Our target was YdiL, an uncharacterized protein from Escherichia coli. The site was a patch where several helices meet short strands and the loops between them, and the binder was an antibody Fv.

The target sequence, possibly just one domain of the protein: MNAYELQALRHIFAMTIDECATWIAQTGDSESWRQWENGKCAIPDRVVEQLLAMRQQRKKHLHAIIEKINNRIGNNTMRFFPDLTAFQRVYPDGNFIDWKIYQSVAAELYAHDLERLC

The starting design: VH: QVQLQQSGPRLVRPSQTLSLTCAISGDSVTREIVSWSWIRQSPSRGLEWLGRTYYVVKWSNDYAVSVKSRITVNPDTSRNQFTLQLNSVTPEDTALYYCARKIDDKFLGGPETFDYWGQGTLVTVSS VL: QSALTQPASVSGSPGQSITISCTGTSSDIGRHNYVNWYQQHPDKAPKVLLYEVSKRISGVSSRFSGSKSGNTASLTISGLQAEDQADYHCSSYARNGIIVFGGGTKLTVL

Here is the predicted structure of the unmutated complex.
Amino acid sequence: MNAYELQALRHIFAMTIDECATWIAQTGDSESWRQWENGKCAIPDRVVEQLLAMRQQRKKHLHAIIEKINNRIGNNTMRFFPDLTAFQRVYPDGNFIDWKIYQSVAAELYAHDLERLC
Amino acid sequence: QVQLQQSGPRLVRPSQTLSLTCAISGDSVTREIVSWSWIRQSPSRGLEWLGRTYYVVKWSNDYAVSVKSRITVNPDTSRNQFTLQLNSVTPEDTALYYCARKIDDKFLGGPETFDYWGQGTLVTVSS
Amino acid sequence: QSALTQPASVSGSPGQSITISCTGTSSDIGRHNYVNWYQQHPDKAPKVLLYEVSKRISGVSSRFSGSKSGNTASLTISGLQAEDQADYHCSSYARNGIIVFGGGTKLTVL
């Protein structure tokens, strides 16, 4: 994973550098994250592993929802949650990362005219 | 511990309306990742899904084609229950009627199954 | 007439394996993997054993397994036990989220 791929994944998940430092790196060290995105420092293996796991989870969710749409199961409408509190009312065990993965999946499905958002 | 408690008459005359109620405890009828169904069982037809109601921002319903012209499933949020109305019944509507909860989550991907059932109500349609 | 076709009955002896079939169409079982299996003992509501063709609900014995080929799903019970004597039902999504069941299969353990 290079600096451009790191930055691309952060944009895909709609996360700030501060949020990534808190929830992905789990250090709160936003300056180190900036150094990784600038290519000035190597990205730690544990951060790469977590981002690749998030990307894989996102891919699995997209595939599962698209499969139901292709089989005409469901109503082609998906909730969009404006904040973590709204997400946790539906998914009480969901954390900040789960919410961001969910939001990126919903946004992509809307962008492809596959789901309406509500 | 979710529990579904059914109530309603056990004898209905032909051409009348069959009405059953399912009271929910341990969950809310407005829970967005589940749906609330009526299913009946007879020796000749086995299990037959009749329809459902569910809440995602607003209420929606889906009904089996075989009963779509005669069925209504309504939520009652103030009593935390949902009802079945089946109009213009005939002796072929004689069955054991169940209410059931189904997991219907698009995202977390858990088992989409009927996980909680009412006790069943045997309804006889006879003159 | 049920939307999914199951044999009316099957039988086996303790320790044997049996298979129960569930045949639908290219619009349901043949189109996707949203196939569930339910066990129903006398005077009780059905309880789920398998979902998505072959996935077991937590706490269900590995003696219960499922598969699908074409328009036919199958439930296999290995190491048959007396308490397996029950009715077995399959279900699937049909078009637009409508749910269909099989006619049910009575399993007798001899």

Every structure and every effect on binding here was computed, not measured. Binder residues carry H: for the heavy chain or L: for the light, and target residues have no prefix. Numbering runs sequentially along each chain rather than by an antibody scheme.

## Variant 1

At first pass, H:G110Y seemed to help predicted binding slightly. In CDR-H3, the third heavy-chain binding loop, the glycine had made no lasting contact, and the tyrosine only grazed Asp93. Meanwhile H:Val56 slipped off Arg79, so the contacts hardly explained the gain. This became the current lead.

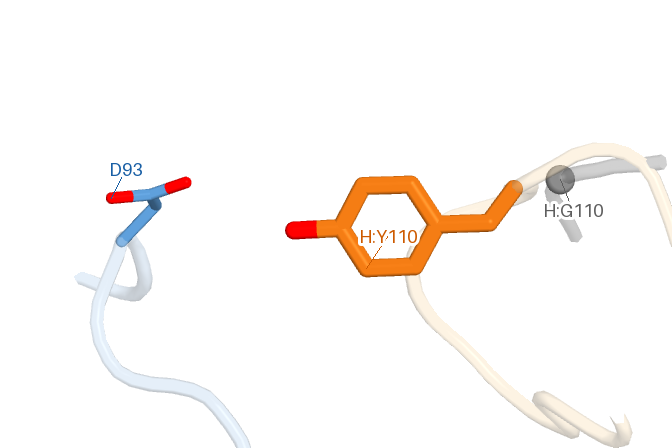
Here is H:G110Y beside Asp93, with the old residue gray, the new one orange and the target blue. Only one of the repeated predictions is pictured each time, with dashes for its possible hydrogen bonds; a bond that most other predictions lack is treated as absent in the text.

## Variant 2

With H:Y54L, H:V57W, L:R31S and L:Y34W, modelled engagement with the target faded. H:Trp57 added a hydrogen bond to the Cys118 backbone. In CDR-L1, however, the short serine lost the arginine's packing on Asn71 and its bond to the Asn70 backbone, while L:Trp34 gave up Ile73. Those losses may have outweighed the gain.

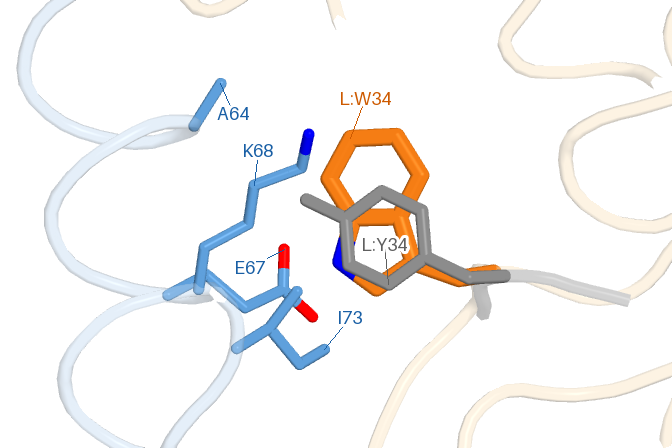
L:Y34W is shown with Ala64, Glu67, Lys68 and Ile73.

## Variant 3

Carrying L:H32I, the binder was predicted to attach less firmly. Isoleucine lay against Asn71 and Ile73 just as histidine had, but its CDR-L1 neighbours suffered: L:Arg31 lost contacts with Asn70 and Asn71, and L:Tyr34 left Ile73. Perhaps the branched side chain shifted the loop.

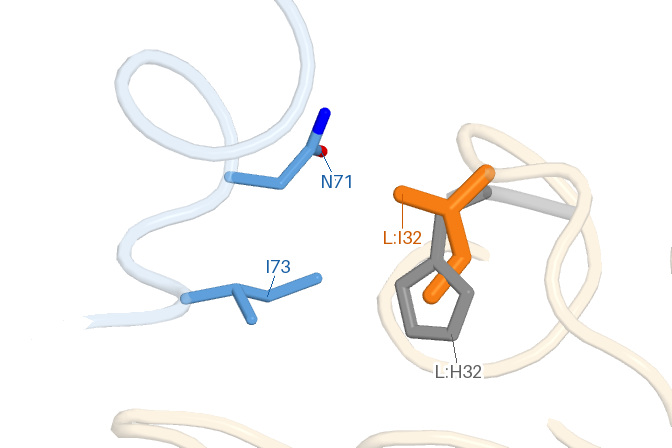
L:H32I appears beside Asn71 and Ile73.

## Variant 4

Together, H:V57S, H:L108G, L:Y34F and L:V35L were about neutral for computed affinity. Glycine surrendered the leucine's contact with Tyr91, and serine kept Cys118 but not Arg79. L:Phe34 rested on Glu67, Lys68 and Ile73, suggesting that the ring could serve without its hydroxyl, while L:Leu35 stayed off the target. The current lead stood.

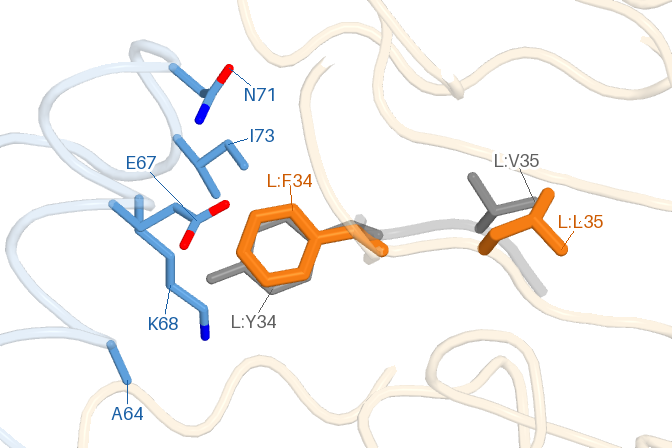
L:Y34F and L:V35L are drawn with Glu67, Lys68, Asn71 and Ile73.

## Variant 5

Once H:V56I, H:L108G, H:G109M and L:Y93F were made, the predicted interaction strengthened. In CDR-H3, the leucine's contact with Tyr91 disappeared, but H:Met109 reached Tyr91 and Asp98 where glycine had held nothing, and H:Tyr110 settled onto Tyr91 too. Flexible methionine fits well against aromatic rings, so this rearrangement plausibly helped.

In CDR-H2, H:Ile56 met Thr77, whereas valine had only brushed Cys118, and L:Phe93 kept the contact with Ile73. No replacement could take sole credit, and all four entered the current lead.

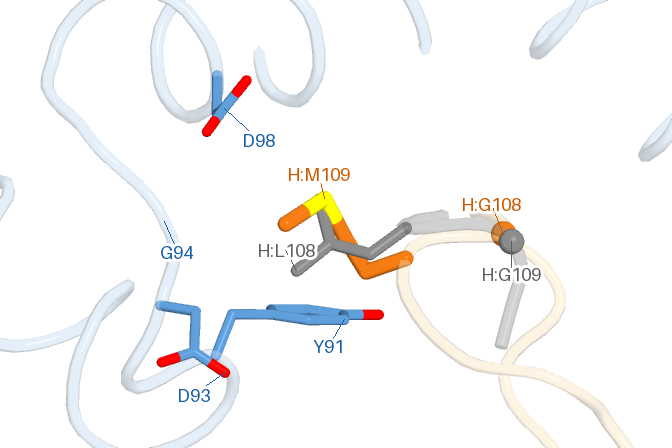
H:G109M and H:L108G are shown with Tyr91, Asp93, Gly94 and Asp98.

## Variant 6

For H:I56F, H:K106P, H:Y110Q and L:N96D, the affinity prediction pointed down. Phenylalanine spread across Asn75, Thr77, Met78 and Cys118. But proline, with neither charge nor a hydrogen-bond donor, lost the lysine's salt bridge to Glu115 and its bond to the Thr77 backbone, a likely cost. H:Gln110 and L:Asp96 also drew back from Tyr91 and Arg72, respectively. None was kept.

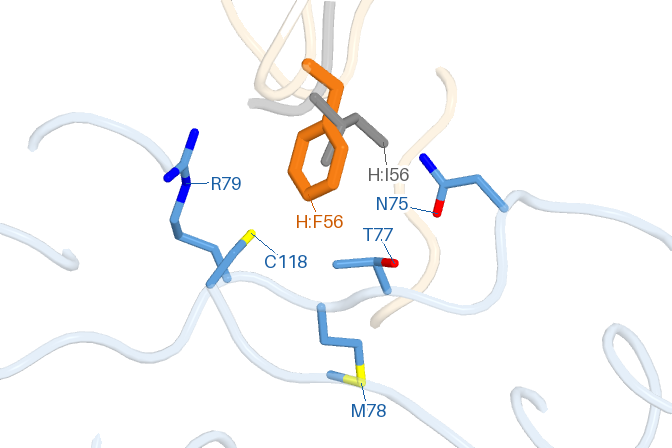
H:I56F appears among Asn75, Thr77, Met78, Arg79 and Cys118.

## Variant 7

The combination of H:Y110T, L:H32Y, L:N96G and L:G97N seemed to hurt modelled binding. L:Tyr32 leaned on Asn71 and Ile73, and L:Asn97 bonded to the Gly74 backbone. Against that, the smaller H:Thr110 and L:Gly96 let go of Tyr91 and Arg72, and CDR-L1 lost hydrogen bonds to Glu67 and Asn71. Apparently the new contacts did not compensate.

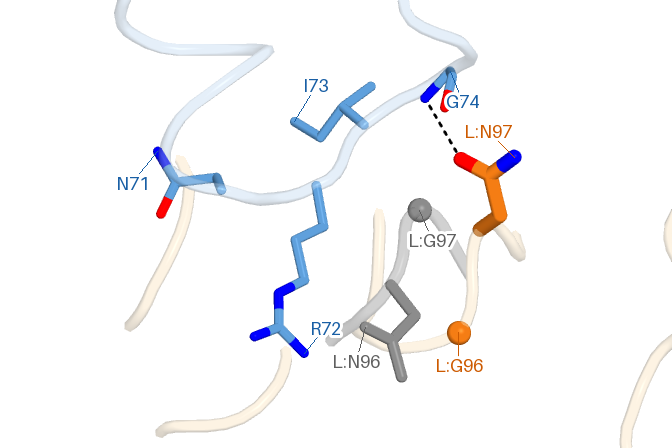
L:G97N and L:N96G are drawn with Asn71, Arg72, Ile73 and Gly74.

## Variant 8

With the reversion L:F93Y, predicted engagement remained about steady. Either ring sat against Ile73 from CDR-L3, so the hydroxyl seemed unimportant, and the gain in variant 5 probably came from its heavy-chain replacements. The current lead kept phenylalanine.

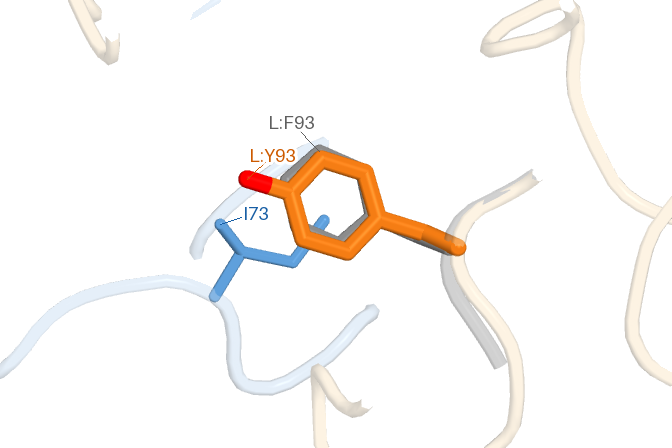
L:F93Y is shown beside Ile73.

## Variant 9

Carrying H:I33M and H:V57D, the binder was expected to hold about as firmly. In CDR-H1, methionine traded the isoleucine's contact with Tyr91 for Val90, one nonpolar surface for another. Aspartate touched Cys118 as valine had, without forming a salt bridge. Neither was carried forward.

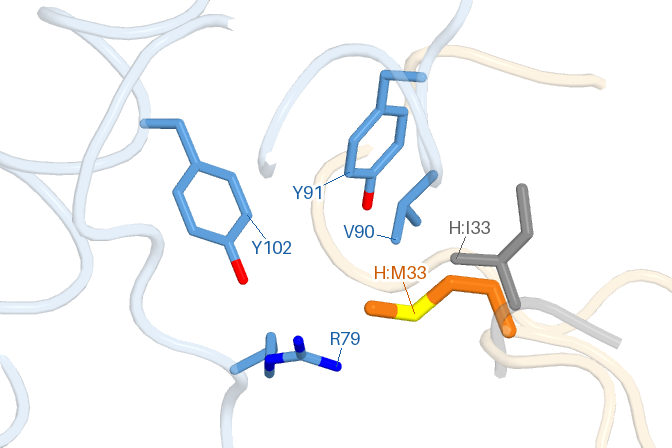
H:I33M appears with Arg79, Val90, Tyr91 and Tyr102.

## Variant 10

The set H:I56R, L:R31K, L:H32Q and L:F93V was roughly affinity-neutral in the model. H:Arg56 lay on Asn75 instead of Thr77, L:Gln32 stayed peripheral, and L:Val93 still reached Ile73. L:Lys31 lost the arginine's hold on Asn71, but new hydrogen bonds from CDR-L3 to the backbone of Asn70 and Arg72 may have offset that. The current lead was unchanged.

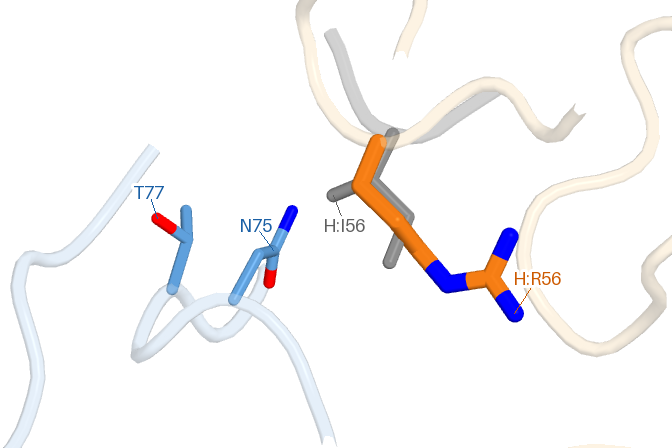
H:I56R is drawn with Asn75 and Thr77.

## Variant 11

Once H:F107Q and L:F93M were made, the predicted interaction was severely undermined. H:Phe107, in CDR-H3, had nestled among His61, Ile101 and Tyr102. Glutamine lost Ile101 and picked up Phe87 and Tyr91, so it had company, but a polar amide is a poor match for such aromatic, greasy surroundings.

L:Met93 still met Ile73, at a position that had tolerated tyrosine and valine. That made H:F107Q the likelier cause, though it was not tested alone.

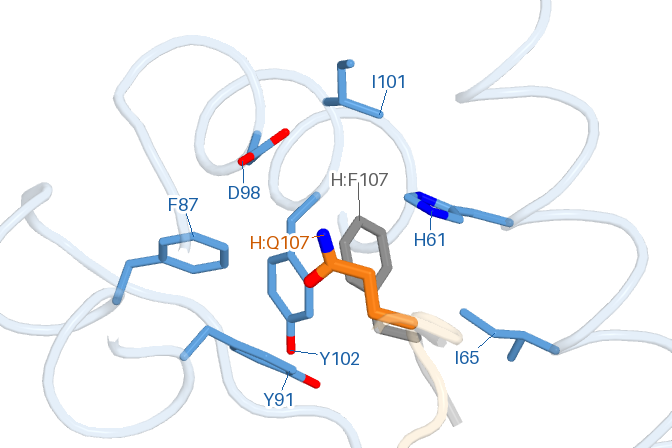
H:F107Q is shown among His61, Phe87, Tyr91, Ile101 and Tyr102.

## Variant 12

For H:S60K and L:N96D, computed affinity went up. In CDR-L3, asparagine had simply rested against Arg72, whereas the negative aspartate formed a salt bridge with it. In CDR-H2, lysine only skimmed Asn75, like the serine before it. Elsewhere H:Phe107 gained Val105. The salt bridge was a tempting explanation, but the replacements came as a pair, and both joined the current lead.

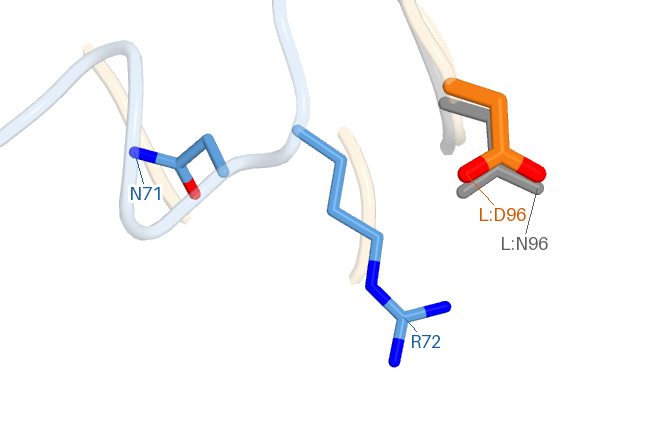
L:N96D appears beside Asn71 and Arg72.

## Variant 13

Next, H:R31A, H:K58R and L:D96N seemed to help predicted binding a little. Neither heavy-chain position held the target before or after, and the returning asparagine gave up the Arg72 salt bridge. The contacts did not explain the gain, but they suggested that the bridge was dispensable. This became the current lead.

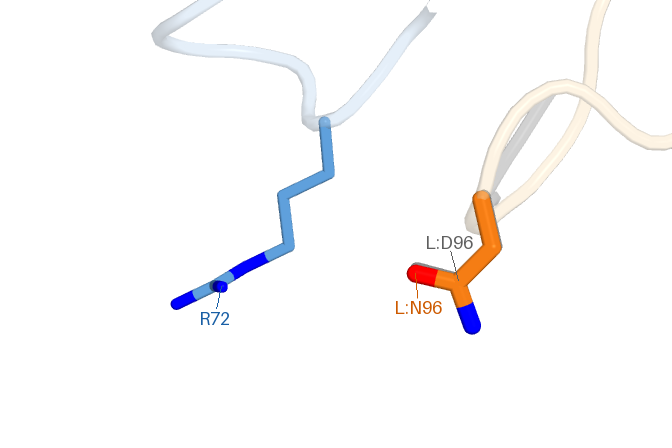
L:D96N is shown with Arg72.

## Variant 14

With H:E32W, H:V57L and H:Y110S, modelled engagement weakened. In CDR-H1, tryptophan still lay against Arg79 but could not supply the glutamate's salt bridge. Serine lost the tyrosine's packing on Tyr91 and its hydrogen bond to Asp93, while leucine simply kept Cys118. Either the missing charge or the missing ring could have been responsible.

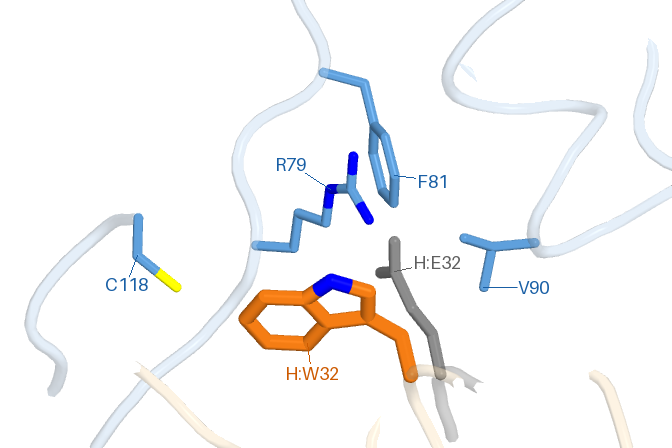
H:E32W is drawn with Arg79, Phe81, Val90 and Cys118.

## Variant 15

Carrying H:E32Y, H:I56Q, H:M109K and H:Y110L, the binder was predicted to attach far less firmly. Lysine gained a salt bridge to Asp98, and glutamine a hydrogen bond to Asn75. Yet H:Tyr32 lacked the bridge to Arg79, and H:Leu110 the bond to Asp93. H:Ile33 also left Tyr91, and H:Phe107 left Ile101. New polar pairs apparently could not make up for such widespread losses.

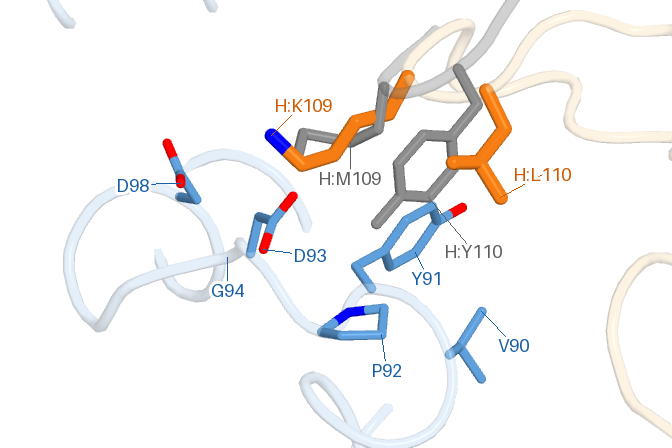
H:M109K and H:Y110L appear with Val90, Tyr91, Asp93 and Asp98.

## Variant 16

Together, H:I33L, H:Y54H, H:K60Y and L:Y34R reduced computed affinity. H:Leu33 kept Val90 and Tyr91, H:His54 made no stable contact, and H:Tyr60 settled on Asn75. L:Arg34 formed a salt bridge with Glu67, but lost the tyrosine's contact with Ile73 and put a positive charge beside Lys68. That repulsion and lost packing may have outweighed the bridge.

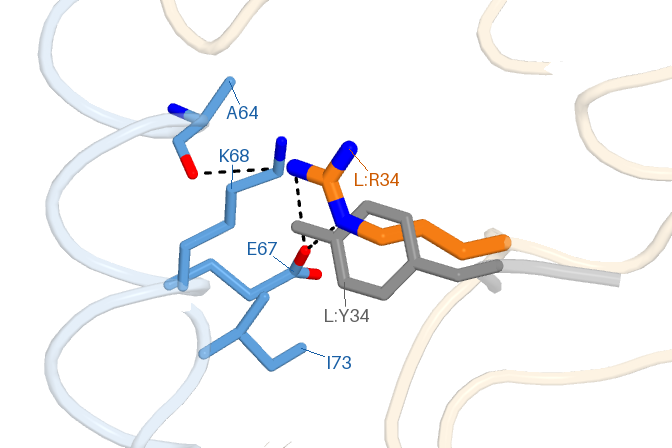
L:Y34R is shown with Ala64, Glu67, Lys68 and Ile73.

## The resulting design

The best design was variant 13, predicted to bind far better than the start, with a confidently modelled interface. It carried H:R31A, H:V56I, H:K58R, H:S60K, H:L108G, H:G109M, H:G110Y and L:Y93F.

Its sequence: VH: QVQLQQSGPRLVRPSQTLSLTCAISGDSVTAEIVSWSWIRQSPSRGLEWLGRTYYIVRWKNDYAVSVKSRITVNPDTSRNQFTLQLNSVTPEDTALYYCARKIDDKFGMYPETFDYWGQGTLVTVSS VL: QSALTQPASVSGSPGQSITISCTGTSSDIGRHNYVNWYQQHPDKAPKVLLYEVSKRISGVSSRFSGSKSGNTASLTISGLQAEDQADYHCSSFARNGIIVFGGGTKLTVL

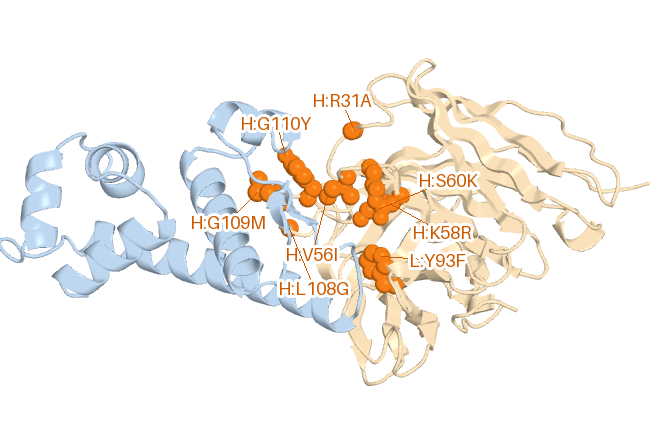
The whole final complex is shown with the target pale blue, the binder pale orange and side chains that differ from the start as orange spheres.

So what did this target want? Most replacements came in groups, so the lessons are inferences. Above all, the predictions favored a CDR-H3 with aromatic H:Phe107 among His61, Ile101, Tyr102 and Val105, and positive H:Lys106 reaching Glu115 and the Thr77 backbone. They favored surrounding Tyr91 with nonpolar and aromatic side chains, here H:Ile33, H:Met109 and H:Tyr110.

Around that centre, they favored acidic H:Glu32 opposite Arg79, a tyrosine-sized ring at L:34 against Lys68 and Ile73, and a nonpolar surface at L:93. H:Asp105 bonded to Tyr91 and H:Glu112 paired with Lys68, though neither was varied. Positions H:56 and H:57 looked more forgiving.

The predictions argued against a polar residue at H:107, proline at H:106, isoleucine at L:32, losing the ring at H:110 or the acid at H:32, and placing positive charge beside Lys68. A new salt bridge was no guarantee of improvement, especially when established packing was lost along with it.